The starting design is an 81-residue minibinder that rests two helices against its target, the Mu-like prophage FluMu gp41 family protein.

Target sequence: MLEKTKIITLQTPLESAGGKLVYTELELKEPVLVQAEQFYERREQKGALNAMRLLISLVSGVPETPLANMQFTDYKRCEAYMLGFLGFDPSTDGNN

Starting design: NNESPAERGLKKAQLQRVQEALEEAKKNPKAKGIERKLLQAIEYVEDLLENYKDSDDQEFKDKLRDAKSQLEDLLKEHRAQ

On the binder's first helix, Leu10, Ala13 and Arg17 lie along target Gln38, Leu54, Leu58 and Gly61. The second helix, from Arg36 to Asp47, meets the target loops around Leu21 and Pro63. All structures and outcomes here are computer predictions, with nothing measured. Each step is compared with the parent sequence, the best design so far.

In which direction does R17A shift affinity for the target?

Prediction: Downward; affinity likely drops. Binder Arg17 sits near the like charge of target Lys29 but rests against Gly61, whereas alanine only grazes Leu58. Elsewhere, binder Lys37 gains a salt bridge and Glu46 loses one. The lost packing may outweigh any relief from repulsion.

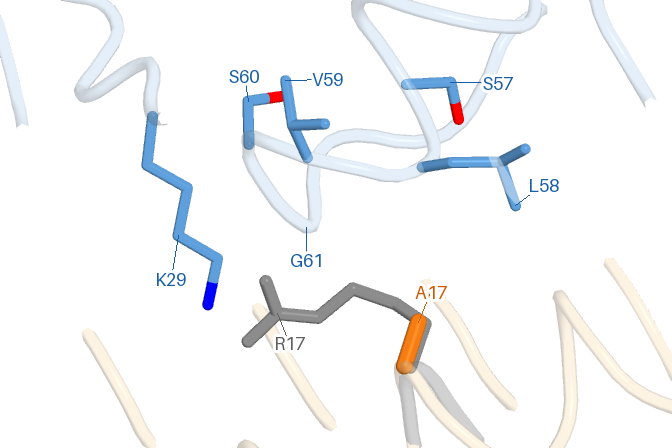
R17A near target Lys29, Leu58 and Gly61, with the old side chain gray, the new one orange and target residues blue. In every panel, a dashed line is a polar contact in that particular model; the description keeps to bonds found in a majority of the models.

Is A6V/R17D a stronger binder than the parent sequence, or a weaker one?

Prediction: A much weaker one. Binder Ala6 brushed target Gln38, Glu41 and Gln45, and Arg17 lay against Gly61. The variant cannot be placed reliably, so no new contacts explain the result, and neither substitution can be singled out.

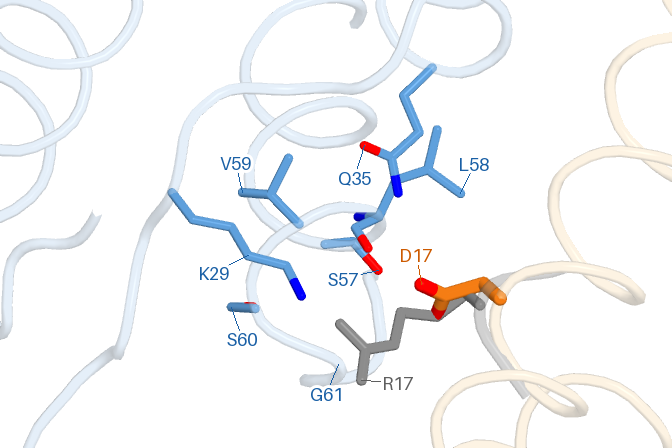
R17D, with the variant laid onto the earlier pose, near target Lys29, Gln35 and Gly61.

How would A6M/L10I change engagement with the target?

Prediction: It likely weakens engagement sharply. Met6 reaches target Glu41 and Gln45. Ile10 keeps leucine's backbone hydrogen bond to target Gln38 and its contact with Leu54, but stops packing against Gln38. Isoleucine's earlier branching may fit poorly, though methionine could also be responsible.

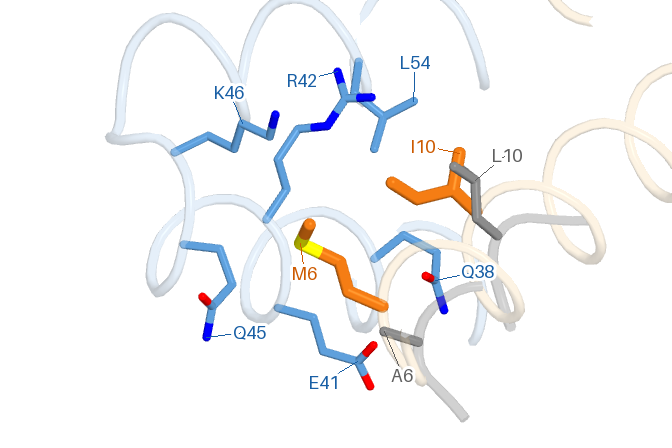
A6M/L10I beside target Gln38, Glu41, Gln45 and Leu54.

For binding, is Q14S/Y44N an upgrade or a downgrade?

Prediction: A large downgrade. Binder Gln14 only skimmed target Leu58, while Tyr44 covered Gly61, Val62 and Pro63. Losing the aromatic ring is a plausible cause, but the variant has no dependable pose and the substitutions come together.

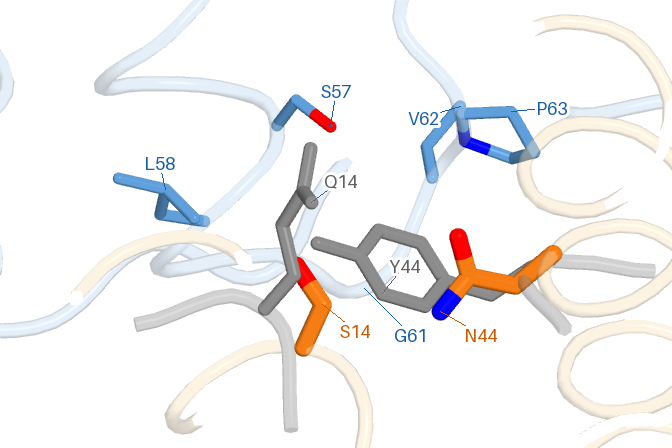
Q14S/Y44N with target Leu58, Gly61, Val62 and Pro63.

What does S4T/R17Y do to binding?

Prediction: It erodes binding severely. Binder position 4 makes no lasting contact either way, and Tyr17 meets target Gly61 as arginine did. However, Tyr44 loses target Val62, and Glu46 its salt bridge to target Lys20, suggesting that the second helix is disturbed.

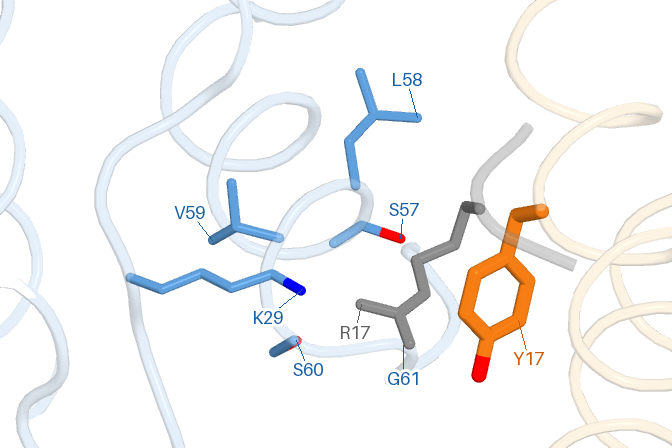
R17Y near target Lys29, Leu58 and Gly61.

Which way does E43D move affinity?

Prediction: Upward; affinity likely rises. Binder Glu43 lay against target Ser16 and Leu21, while the shorter aspartate hydrogen-bonds to Tyr23. The same charge seems better placed, even though binder Glu46 loses its salt bridge. E43D joins the parent sequence.

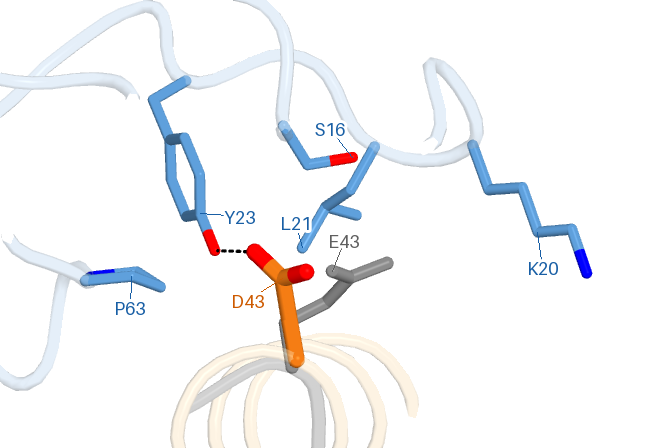
E43D among target Ser16, Leu21 and Tyr23.

Does N51T make a stronger binder or a weaker one?

Prediction: Neither; it should bind about equally. Binder Asn51 only brushed target Thr65, and threonine holds no steady contact, so little seems at stake. The parent sequence keeps Asn51.

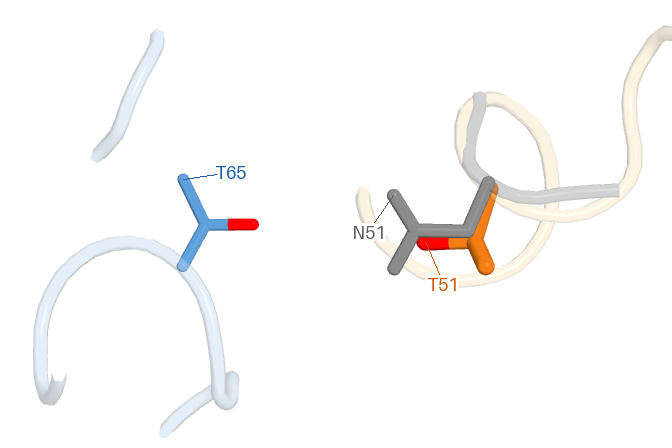
N51T near target Thr65.

What happens to engagement with A13Y?

Prediction: It is expected to weaken greatly. Binder Ala13 sat against target Leu58. Tyrosine keeps that contact and adds hydrogen bonds to target Gln35 and the Leu58 backbone, but binder Leu10 and Arg17 lose theirs to target Gln38 and Val59. The bulky ring may gain its contacts by displacing its neighbours.

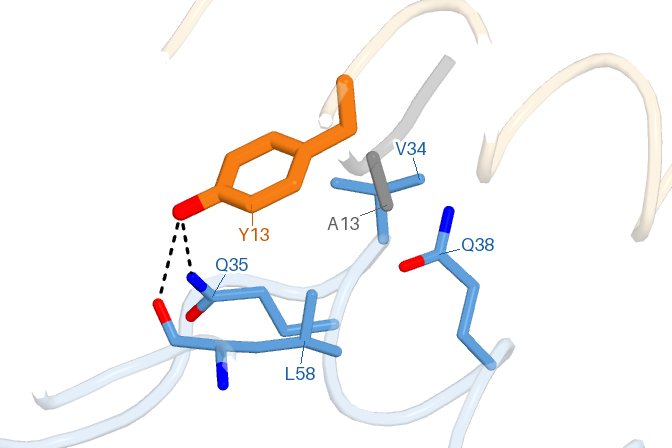
A13Y beside target Gln35, Gln38 and Leu58.

Should we count L10N as an upgrade or a downgrade?

Prediction: A downgrade. The backbone hydrogen bond to target Gln38 survives, but packing against Leu54 disappears, as does binder Arg17's bond to target Val59. A polar amide is probably a poor partner for that hydrophobic leucine.

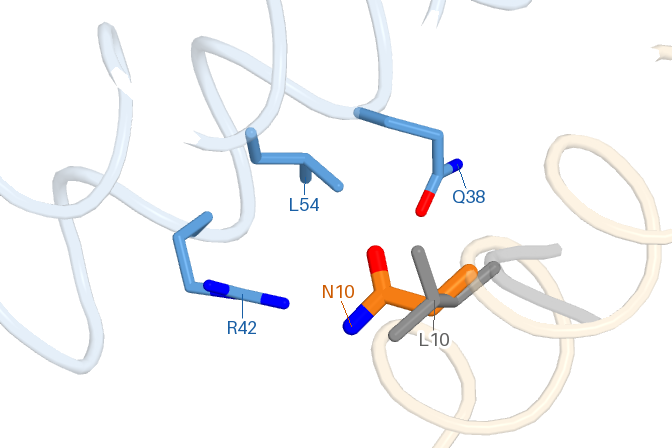
L10N with target Gln38, Arg42 and Leu54.

Briefly, how does R36K change binding?

Prediction: It erodes binding. Binder Arg36 hydrogen-bonded to the backbone of target Val22; lysine instead forms a salt bridge with target Glu25. Arginine's reach and hydrogen-bonding geometry appear to matter more than charge alone.

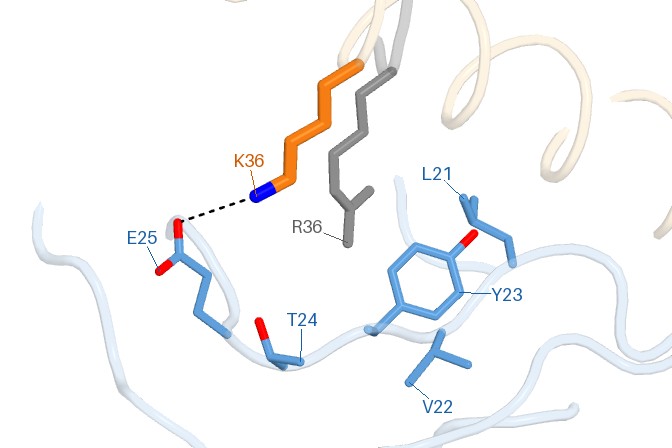
R36K beside target Val22 and Glu25.

In which direction does Q14V push affinity?

Prediction: Neither; affinity likely stays about the same. Both side chains merely graze target Leu58, and a new hydrogen bond from binder Arg17 to the backbone of target Ser60 brings no evident benefit. Gln14 stays.

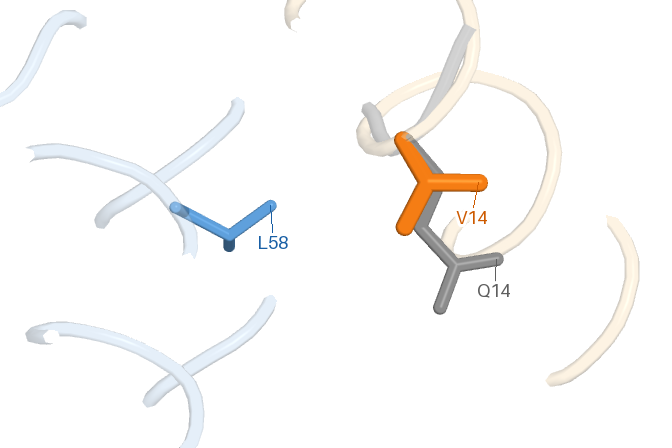
Q14V near target Leu58.

Which better describes Q16V/Q40I, stronger than the parent sequence or weaker?

Prediction: A stronger binder. Val16 settles against target Val34, which glutamine hardly reached. Ile40 keeps target Tyr23 but gives up Gly61 packing and hydrogen bonds to the Ser60 and Gly61 backbones. Binder Ala13 gains target Val34 and Gln35, Arg17 gains Leu58, and Asp47 loses its bond to Thr65. Closer nonpolar packing may outweigh the lost bonds, though neither substitution can take sole credit. Both are carried forward.

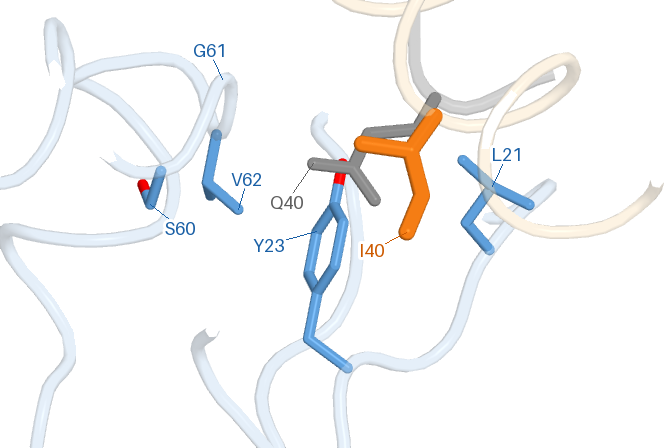
Q40I with target Tyr23, Ser60 and Gly61.

How would R17T alter engagement?

Prediction: It likely strengthens engagement. Threonine gives up target Gly61 and the bond to Val59, but keeps Leu58 packing, hydrogen-bonds to Gln35 and the Leu58 backbone, and removes the like charge near Lys29. Binder Val16 shifts from target Val34 to Val32 and Gln35. Unlike alanine in the earlier parent sequence, threonine replaces the contacts it removes, which may explain the difference. R17T is kept.

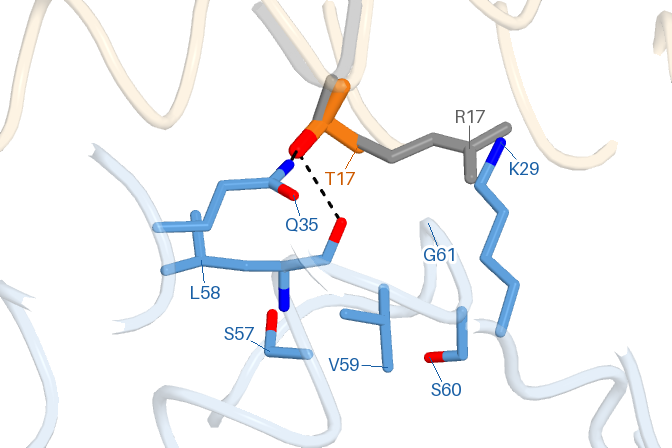
R17T among target Lys29, Gln35 and Leu58.

Is Q14E an upgrade for binding, or a downgrade?

Prediction: Neither; a sideways move. Glutamate skims target Leu58 just as glutamine did, so its charge seems to have little to act on. The substitution is not adopted.

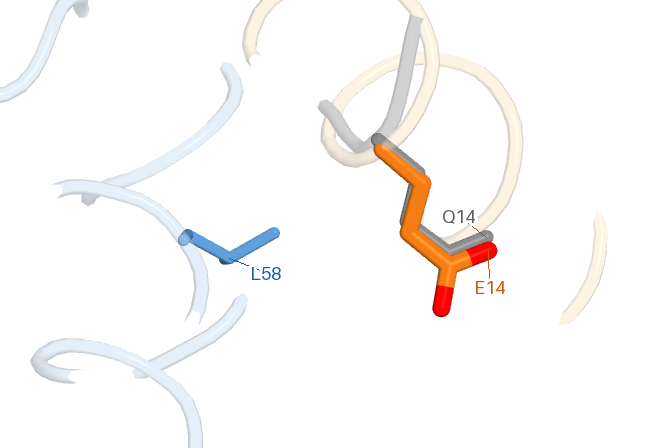
Q14E near target Leu58.

Put simply, what does L39F do to binding?

Prediction: It leaves binding about as is. Binder Leu39 touches target Leu21 only lightly in this parent sequence. Phenylalanine makes fuller contact, and the contacts do not explain why no gain follows. Leu39 remains.

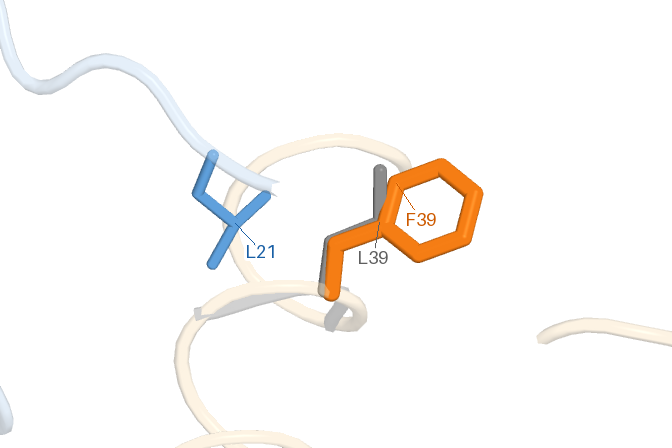
L39F beside target Leu21.

Where does D47M send affinity?

Prediction: In neither direction; affinity likely changes little. Aspartate and methionine both lean on target Pro63, suggesting that this contact does not depend on charge. The parent sequence retains Asp47.

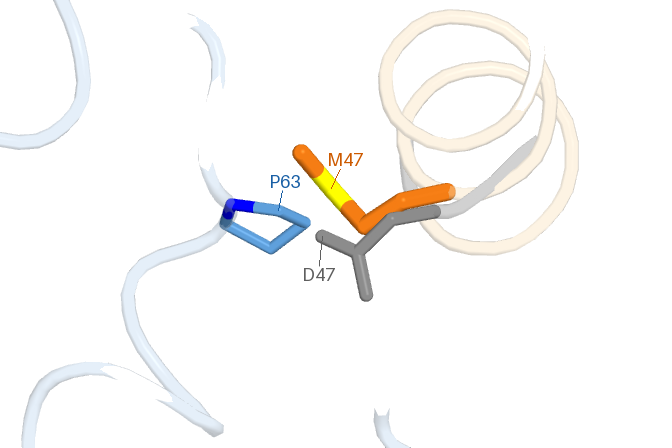
D47M beside target Pro63.

The best design overall carries Q16V/R17T/Q40I/E43D. It is predicted to bind far better than the starting design, with a confidently modelled interface.

Final design: NNESPAERGLKKAQLVTVQEALEEAKKNPKAKGIERKLLIAIDYVEDLLENYKDSDDQEFKDKLRDAKSQLEDLLKEHRAQ

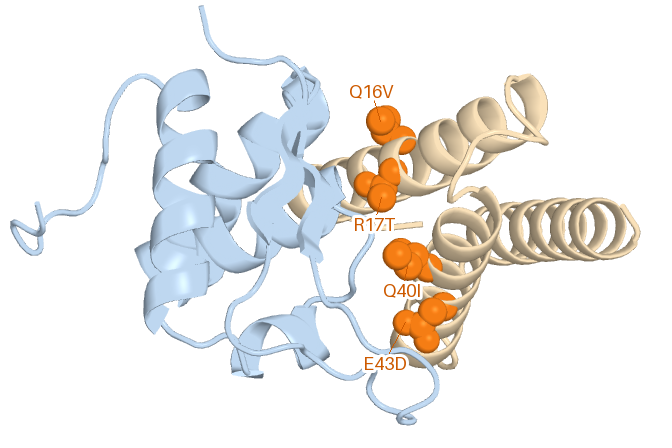
The whole final complex, with the target pale blue, the binder pale orange and side chains that differ from the start as orange spheres.

So what does this target want? On the binder's first helix, the predictions favor leucine at 10 against target Gln38 and Leu54, a small residue at 13 against Val34, Gln35 and Leu58, and threonine at 17 to hydrogen-bond with Gln35 and Leu58. Nonpolar Val16 and, on the second helix, Ile40 are favored as a pair.

Along that second helix, they favor arginine at 36 for the backbone of target Val22, aspartate at 43 for target Tyr23, and probably tyrosine at 44 over target Gly61 to Pro63. Binder Glu20, Lys37 and Glu46 form salt bridges with target Lys29, Glu27 and Lys20, respectively, though no step tests them directly. Binder positions 14, 39, 47 and 51 tolerate the single substitutions tried.

The predictions argue against a bulky ring at binder position 13, a polar amide at 10, alanine at 17 and lysine at 36. Added contacts are no guarantee of improvement, so always ask what a substitution costs its neighbours.